# Editing a nanobody against a Paenibacillus DUF3862 protein

The target is a DUF3862 domain-containing protein from Paenibacillus, possibly just one domain of it, and the binder is a nanobody. Every structure and binding outcome here comes from computer prediction, not measurement.

Target sequence: MESPSGNTGSAEKVEITKEKYDKINNGMTYKEIIKIVGGKGETITETGEEGSDLHGIGVMYRGKGEVGASATFIFVGDKLQAKSQFGLQ

Starting nanobody: QVQLQESGGGLVQAGGSLRLSCAASGRTFLILYMGWFRQAPGKEREFVAAVNWFDGNTYYADSVKGRFTISRDNAKNTVFLQMNSLKPEDTAVYYCAGNLELTGRGKADKVDYWGKGTQVTVSS

In silico complex, binder last:
């Protein structure tokens, strides 16, 4: 049978590469990062009220690279304030 | 925005143990990864160990695997480095590092926050 435009696997398993990570800069919104990476990451922490200037969320993506490679992003007021990565390629 | 303060350094005989601590203060919500680097006289600062602040995954330089253990206490915003079986070549200033970026296991691509360092001296 046909399996035409299958996004099987890779599109639903959003993984970040070093190349994509390097395009992400402080001040970007989570929506902009989703477009760069190709999807949402896992929200790993959240504080404050949604919509407020003090709302903080932390988001993690699994990465391509070494075993356990990952990138993590902190947004405050929907603006990226910190990013870090380990093992991305 | 984040301040890091190391403690626990000192003089110890070869084969001995020390435990380093690094307390974070300020906007600690911004901490994602913490770790340790060290710098011996005349050498470049080199990676020792790191821990992911949220999931606890740990990473070690080959030269310290099996001897050093990194751990964290999120409630106290503190990371620890337990150093066992110390050797004279472990003598260095040890620096706490926050939000490091490390593609390889040698030198950091970037570190957002450094501590001031604590001296560890291992005598034979």
């Amino acid at each position: 049978m046909e399996s035409p435009s299958g996004n099987t696997g890779s599109a639903e398993k959003v993984e970040i590469t070093k190349e994509k990570y390097d395009k992400i800069n402080n001040g970007m919104t989570y929506k902009e990062i989703i477009k760069i990476v190709g999807g949402k990451g896992e929200t790993i922490t959240e504080t404050g009220e949604e919509g407020s200037d003090l709302h903080g969320i932390g988001v993690m993506y699994r990465g391509k690279g070494e075993v356990g490679a990952s990138a993590t992003f902190i947004f405050v007021g929907d603006k990226l304030q910190a990013k870090s990565q380990f093992g991305l390629q | 925005q984040v301040q890091l303060q190391e403690s626990g350094g000192g003089l110890v005989q070869a084969g001995g143990s020390l435990r380093l601590s690094c307390a974070a203060s300020g906007r600690t919500f911004l901490i994602l990864y913490m770790g340790w680097f060290r710098q011996a006289p005349g050498k470049e600062r080199e990676f020792v160990a790191a821990v992911n602040w949220f999931d606890g995954n740990t990473y070690y330089a080959d030269s310290v695997k099996g001897r050093f253990t990194i751990s964290r206490d999120n409630a106290k915003n503190t990371v620890f480095l337990q150093m066992n079986s110390l050797k004279p070549e472990d003598t260095a200033v040890y620096y706490c590092a926050g939000n490091l970026e490390l593609t390889g296991r040698g030198k950091a691509d970037k570190v957002d926050y450094w501590g001031k360092g604590t001296q560890v001296t291992v005598s034979s």

Numbering runs sequentially along each chain rather than following an antibody scheme.

The starting design lies across the target's strands. In CDR1, F29, L30 and L32 cover a patch around target I74. In CDR2, F54 rests on target I44, T45 and T72, and Y59 on target F86. CDR3 runs alongside target residues 84 to 87, making backbone hydrogen bonds.

A script picks the edits, and each round applies them to the template, meaning the best design so far. Edited positions always belong to the nanobody.

## Round 1: positions 31 and 52

The edits are I to G at position 31 and N to D at position 52. I31 has no stable contact, while N52 brushes target M60, S70 and T72.

The prediction is looser binding than the template, which stays. The variant finds no reliable placement. Glycine may loosen CDR1, or aspartate's charge may suit this uncharged patch poorly.

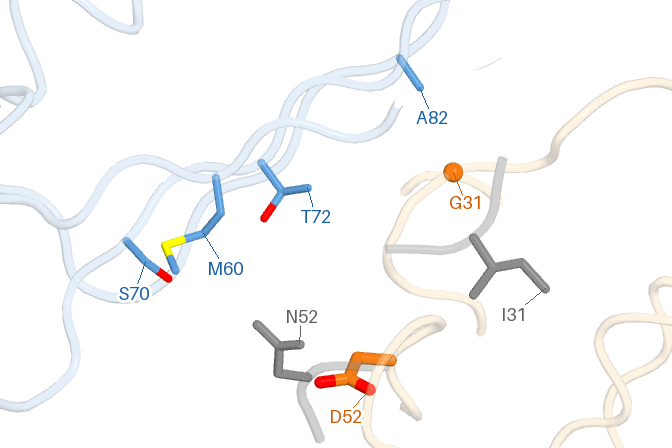
N to D at 52 and I to G at 31 near target M60, S70, T72 and A82, with old side chains gray, new ones orange and target residues blue. Dashes in these pictures mark polar contacts in a single prediction; only those that persist from model to model count as bonds in the text.

## Round 2: positions 52 and 55

Next come N to H at position 52 and D to T at position 55. Both old residues graze target M60, and N52 also skims S70 and T72.

With these edits, recognition of the target is predicted to improve, and the variant becomes the template. H52 hydrogen-bonds to target T72, and T55 packs against M60. Histidine's reach and threonine's methyl group plausibly outweigh some losses, including Y33's hydrogen bond to target S70 and R105's salt bridge with target E66.

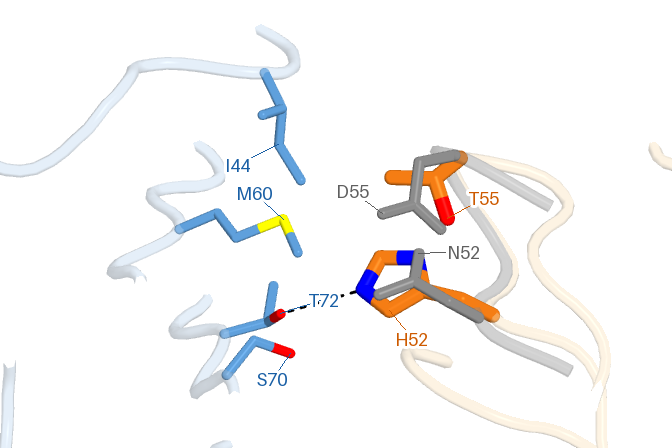
N to H at 52 and D to T at 55, with target I44, M60, S70 and T72.

## Round 3: positions 33 and 55

This round tries Y to L at position 33 and T to G at position 55. Y33 rests on target S84, and T55 on M60.

This variant is expected to bind less tightly, so the template stands. L33 only skims target S84 and Q85, and G55 has no lasting contact. Shrinking both side chains probably costs more packing than F29 gains nearby.

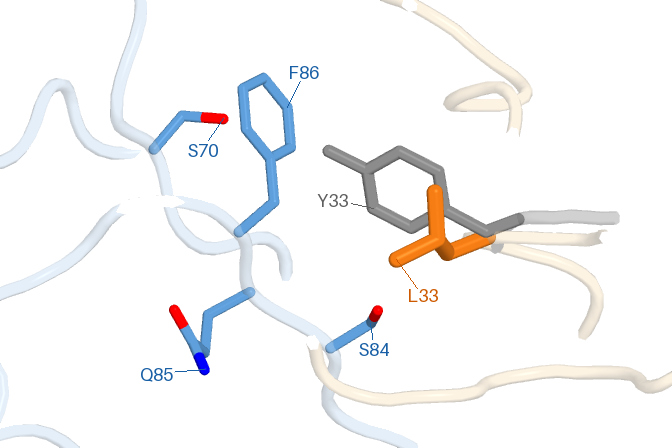
Y to L at 33, with target S70, S84, Q85 and F86.

## Round 4: positions 59 and 102

The edits are Y to P at position 59 and L to N at position 102. Both old residues press on target F86, and L102's backbone pairs with target Q85 and G87.

Under these edits, predicted affinity moves downward, and neither is kept. Both positions keep their contacts, though Y33 leaves target S84. Polar asparagine may be a poorer partner for F86's ring, and proline may strain the backbone.

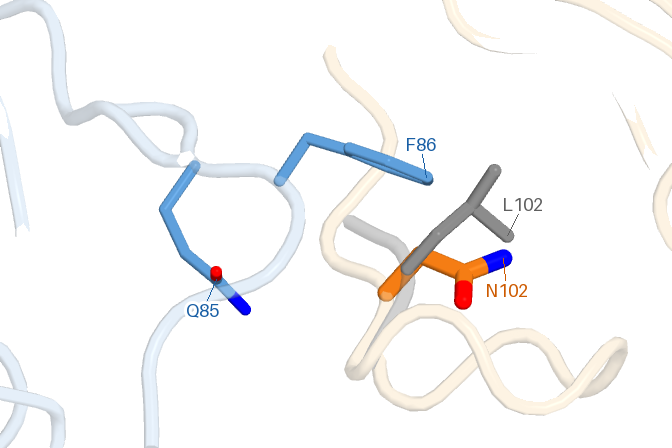
L to N at 102, with target Q85 and F86.

## Round 5: positions 33 and 54

Here Y to L at position 33 is paired with F to Y at position 54. Y33 sits on target S84, and F54 on I44, T45 and I74.

For this variant, modelled affinity improves, making it the template. L33 makes only light contact, Y54 keeps target I44 and T45, and the nanobody's D109 gains a salt bridge with target K18. L33 also appeared in round 3's loss, so its effect may depend on its partner edit, or Y54 may supply the benefit.

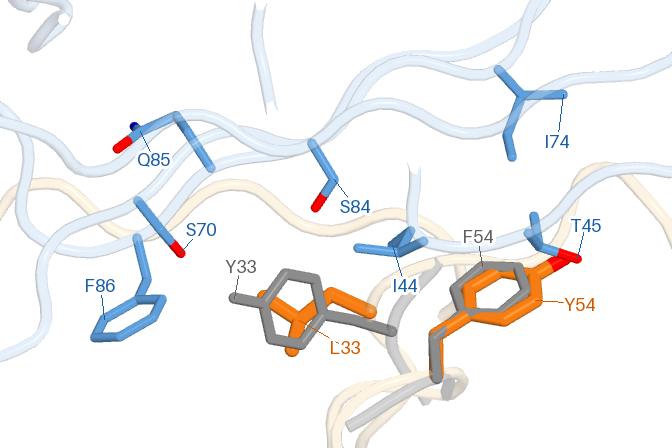
F to Y at 54 and Y to L at 33, with target I44, T45, I74, S84 and F86.

## Round 6: positions 54 and 103

The edits are Y to F at position 54 and T to V at position 103. Y54 lies on target I44 and T45, while T103 brushes several residues, including K18 and Q85.

The variant is predicted to be a looser binder and is set aside. F54 regains target I74, and V103 remains peripheral. Contacts don't explain the drop, but both edits remove a hydroxyl that may suit the interface's edge.

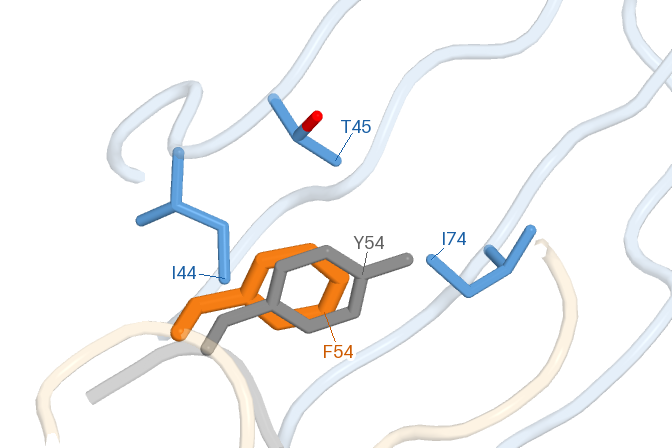
Y to F at 54, with target I44, T45 and I74.

## Round 7: positions 32 and 100

This round makes L to F at both position 32 and position 100. L32 nestles among target T72, I74, A82, K83 and S84, and L100's backbone hydrogen-bonds to S84.

With this pair, predicted recognition deteriorates sharply, and the template stays. Both phenylalanines keep those contacts, but L30 loses target A82 and D109 loses its salt bridge. The larger rings may nudge the loops out of position.

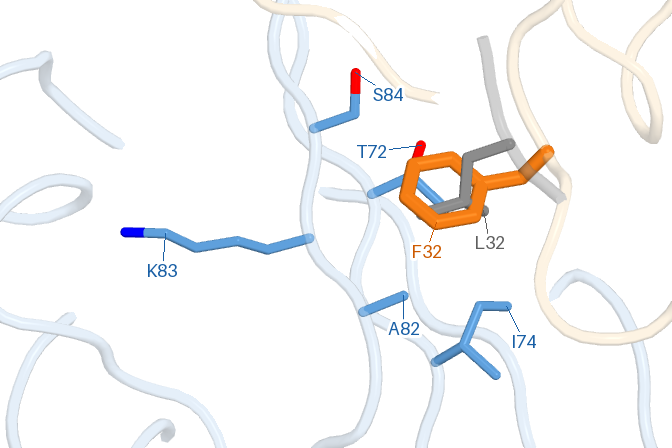
L to F at 32, with target T72, I74, A82, K83 and S84.

## Round 8: positions 59 and 102

Now come Y to M at position 59 and L to H at position 102, the two residues flanking target F86.

This variant is expected to bind far less tightly and is dropped. The F86 contacts and backbone pairing survive, so they don't explain the loss. As in round 4, a polar side chain at 102 or the missing ring at 59 may cover F86 less well.

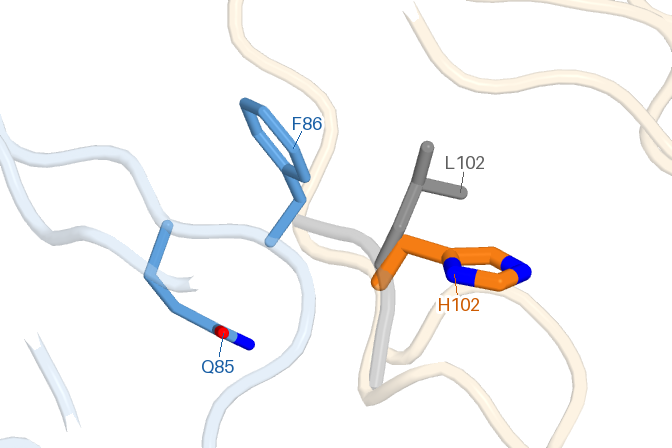
L to H at 102, with target Q85 and F86.

## Round 9: positions 100 and 102

The edits are L to S at both position 100 and position 102. These leucines bond through their backbones to target S84, Q85 and G87, and L102 also leans on F86.

Computed affinity falls steeply, leaving the template in place. No dependable binding position emerges. Serine can make the same backbone bonds, so the leucine side chains probably matter for packing or loop shape.

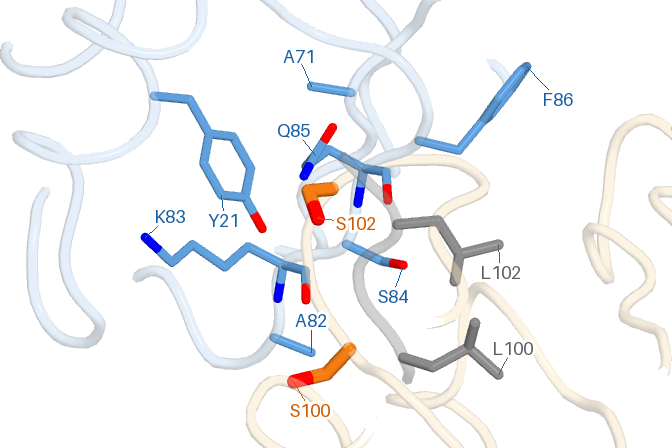
L to S at 100 and 102, overlaid on the template's pose, with target S84, Q85 and F86.

## Round 10: positions 55 and 99

This round tries T to I at position 55 and N to L at position 99. T55 touches target M60, and N99 grazes A82, K83 and S84.

For this variant, predicted affinity declines heavily, and the edits are discarded. The model cannot place it with confidence. Both edits make a polar side chain greasy, perhaps removing hydrogen bonds that shape the loops.

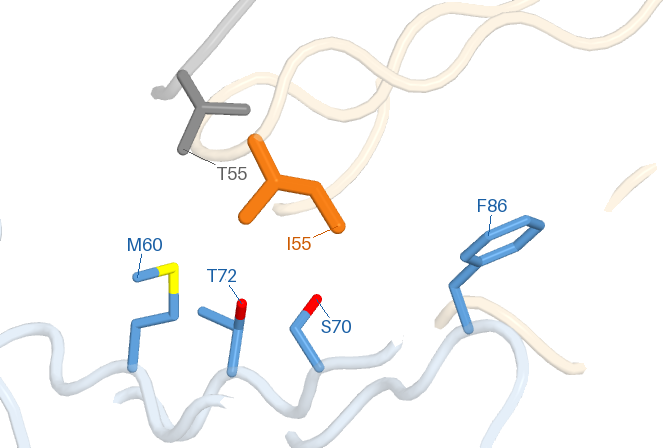
T to I at 55, with target M60, S70, T72 and F86.

## Round 11: positions 101 and 103

The edits are E to D at position 101 and T to D at position 103. E101 hydrogen-bonds to target Y21 and lies against Y21 and Q85, while T103 makes only glancing contacts.

The prediction is tighter binding, and this becomes the template. D101 forms a salt bridge with target K18 and a hydrogen bond to Q85, despite the like charge of target D22 nearby. L100 gains a backbone bond to Q85, and D103 stays peripheral. The shorter acid may let CDR3 settle closer, though either edit could contribute.

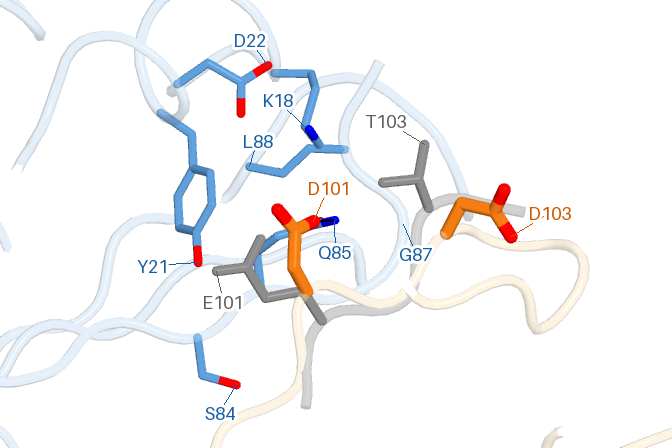
E to D at 101 and T to D at 103, with target K18, Y21, D22, Q85 and G87.

## Round 12: positions 52 and 101

Next are H to Q at position 52 and D to Q at position 101. H52 bonds to and packs against target T72, while D101 engages K18 and Q85.

With these edits, recognition is expected to weaken, so the template holds. Q52 keeps the hydrogen bond without the packing. Q101 turns to target Y21, as glutamate did, giving up the salt bridge. These losses are plausible causes, and the nanobody's R27 also loses a hydrogen bond to target Q81.

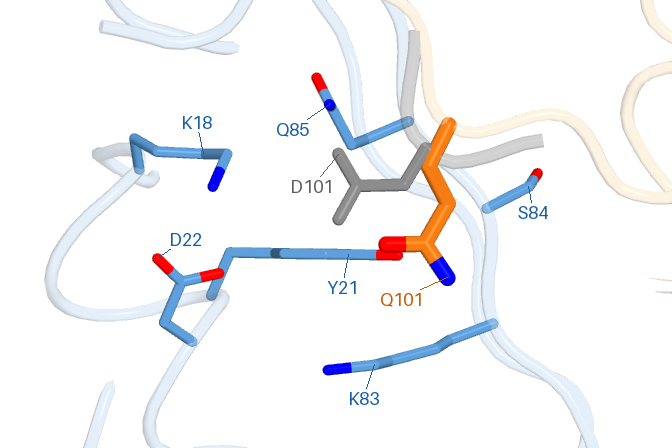
D to Q at 101, with target K18, Y21, D22 and Q85.

## Round 13: position 104

The single edit is G to P at position 104. G104 lightly touches target E66, F86 and G87.

Taken alone, this edit is predicted to loosen binding, and it is not kept. P104 actually adds packing against target E66, G87 and Q89. The loop may need a backbone shape that glycine allows and proline resists.

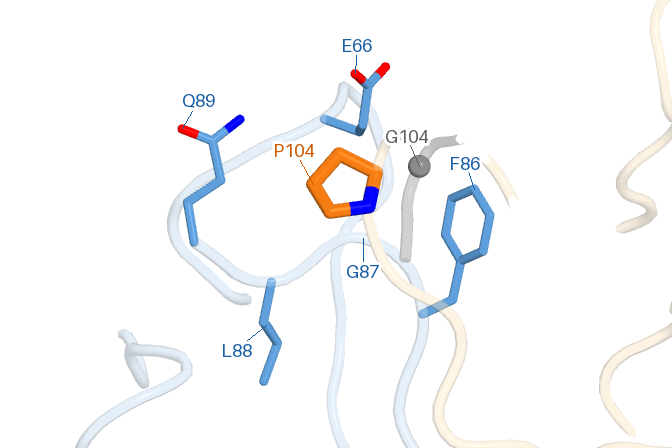
G to P at 104, with target E66, F86, G87 and Q89.

## Round 14: positions 33 and 55

The edits are L to P at position 33 and T to G at position 55. In the current template, L33 skims target S84, Q85 and F86, and T55 just reaches M60.

Under this pair, modelled affinity drops a long way, and the template stays. The variant has no reliable placement. Proline may distort the backbone beside L32, and G55 has now appeared in two losses.

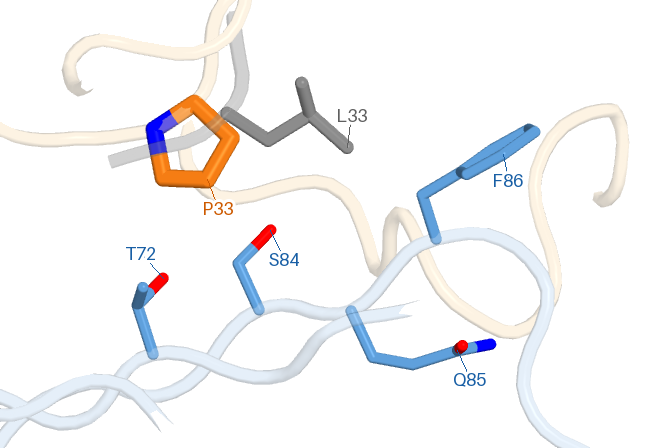
L to P at 33, overlaid on the template's pose, with target T72, S84, Q85 and F86.

## Round 15: position 30

This round makes L to F at position 30. L30 sits against target I74, Q81 and A82.

For this variant, predicted affinity declines sharply, so leucine remains. F30 trades target A82 for V76, and R27's hydrogen bond to target Q81 disappears. The ring seems too bulky for leucine's spot.

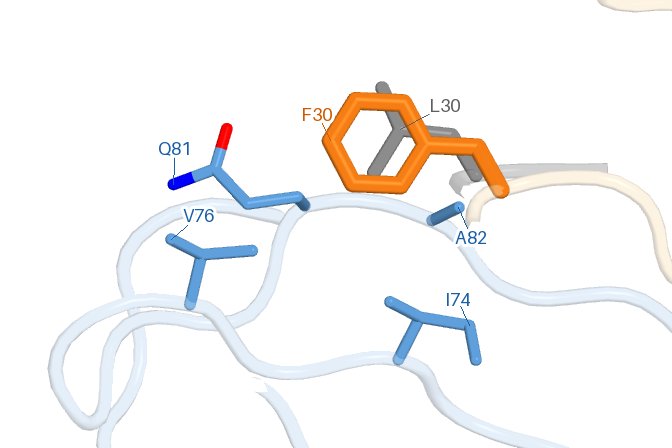
L to F at 30, with target I74, V76, Q81 and A82.

## Round 16: positions 32 and 59

The edits are L to Y at position 32 and Y to A at position 59. L32 fills the space between target T72, I74 and residues 82 to 84, while Y59 covers F86.

Binding is predicted to be far looser, and the template is unchanged. No convincing complex forms. A ring at 32 may crowd the site, echoing round 7, while alanine offers F86 little cover.

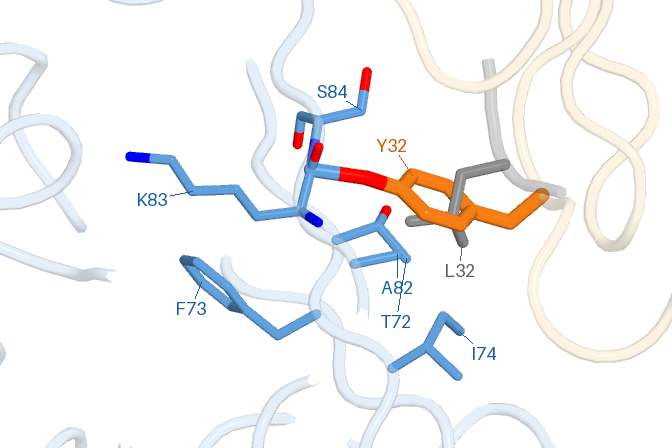
L to Y at 32, with target T72, I74, A82, K83 and S84.

## Round 17: position 34

The single edit is M to T at position 34. M34 has no stable contact with the target.

With threonine here, recognition is predicted to improve, and the variant becomes the template. T34 makes no stable contact either, but neighbouring L33 gains a backbone hydrogen bond to target S84. Position 34 usually faces a nanobody's core, so threonine may reposition CDR1 from within.

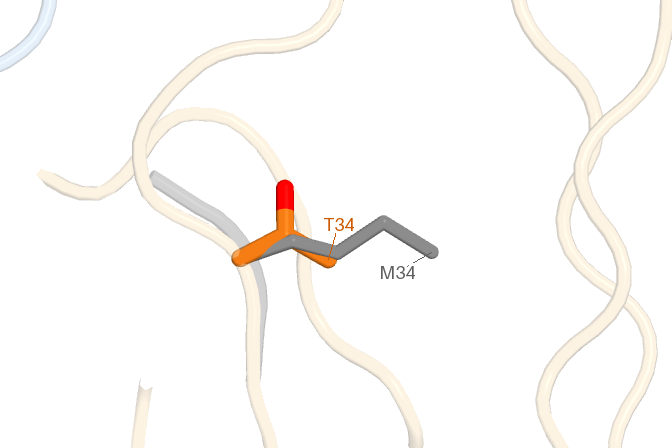
M to T at 34, with no target residue close enough to draw.

## Round 18: positions 27 and 52

This round tries R to S at position 27 and H to T at position 52. R27 hydrogen-bonds to target Q81, and H52 to T72.

This variant is expected to bind far less tightly and is set aside. Neither new residue holds a contact, and L33's bond to target S84 goes too. Both replacements are probably too short to reach their partners.

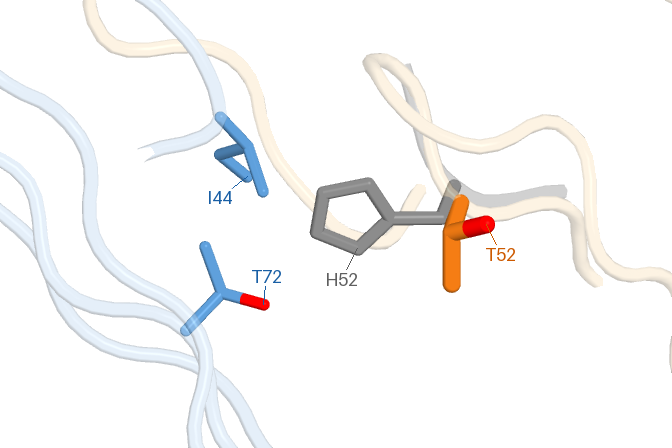
H to T at 52, with target I44 and T72.

## Round 19: positions 100 and 102

The edits are L to T at position 100 and L to I at position 102. Their backbones bond to target S84, Q85 and G87, and L102 rests on F86.

Under these edits, predicted affinity moves downward, and the template stays. I102 still covers F86, but T100 loses its backbone bond to Q85, D101 its salt bridge and L33 its bond to S84. Side chains that branch next to the backbone may disturb the pairing.

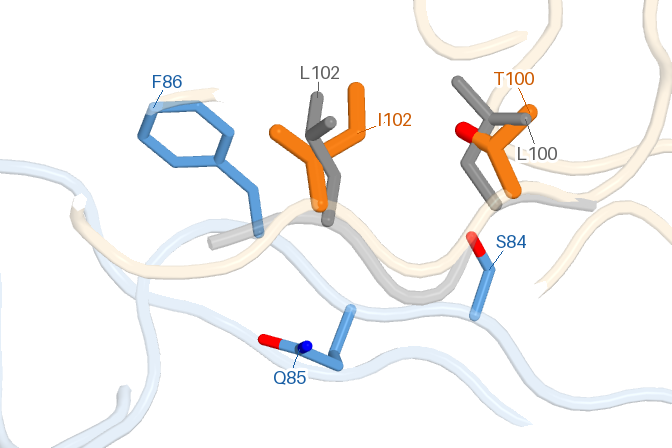
L to T at 100 and L to I at 102, with target S84, Q85 and F86.

## What this target wants

The best design is round 17's, carrying L33, T34, H52, Y54, T55, D101 and D103. It has a confidently modelled interface and is predicted to bind far better than the start.

Final nanobody: QVQLQESGGGLVQAGGSLRLSCAASGRTFLILLTGWFRQAPGKEREFVAAVHWYTGNTYYADSVKGRFTISRDNAKNTVFLQMNSLKPEDTAVYYCAGNLDLDGRGKADKVDYWGKGTQVTVSS

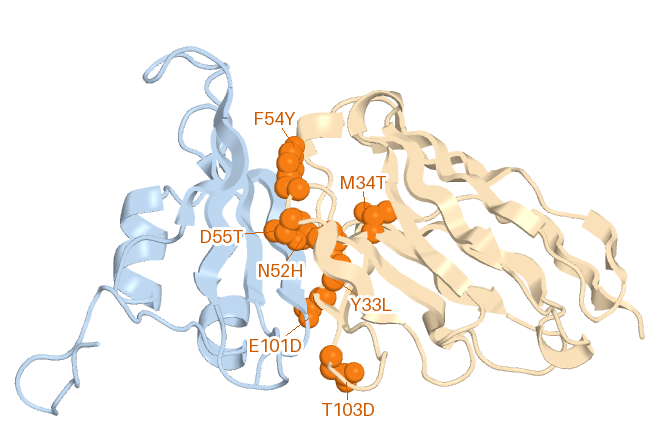
The final complex, with the target pale blue, the nanobody pale orange and side chains that differ from the start as orange spheres.

Most edits came in pairs, so only those at 30, 34 and 104 can be judged alone.

The predictions favor a snug hydrophobic CDR1 over target I74 and A82, with F29 beside leucines at 30 and 32. In CDR3, they favor leucines at 100 and 102, with backbones bonded along target residues 84 to 87. L102 and Y59 together cover target F86.

Around that core, they favor polar groups of the right length: R27 for target Q81, H52 for target T72, and D101 and D109 for target K18. Y54 and T55 suit the edge near target I44, and T34 appears to help indirectly.

They argue against aromatic rings at 30 and 32, polar side chains at 102, shortening 27 and 52 together, glycine at 55, and prolines at 33, 59 or 104.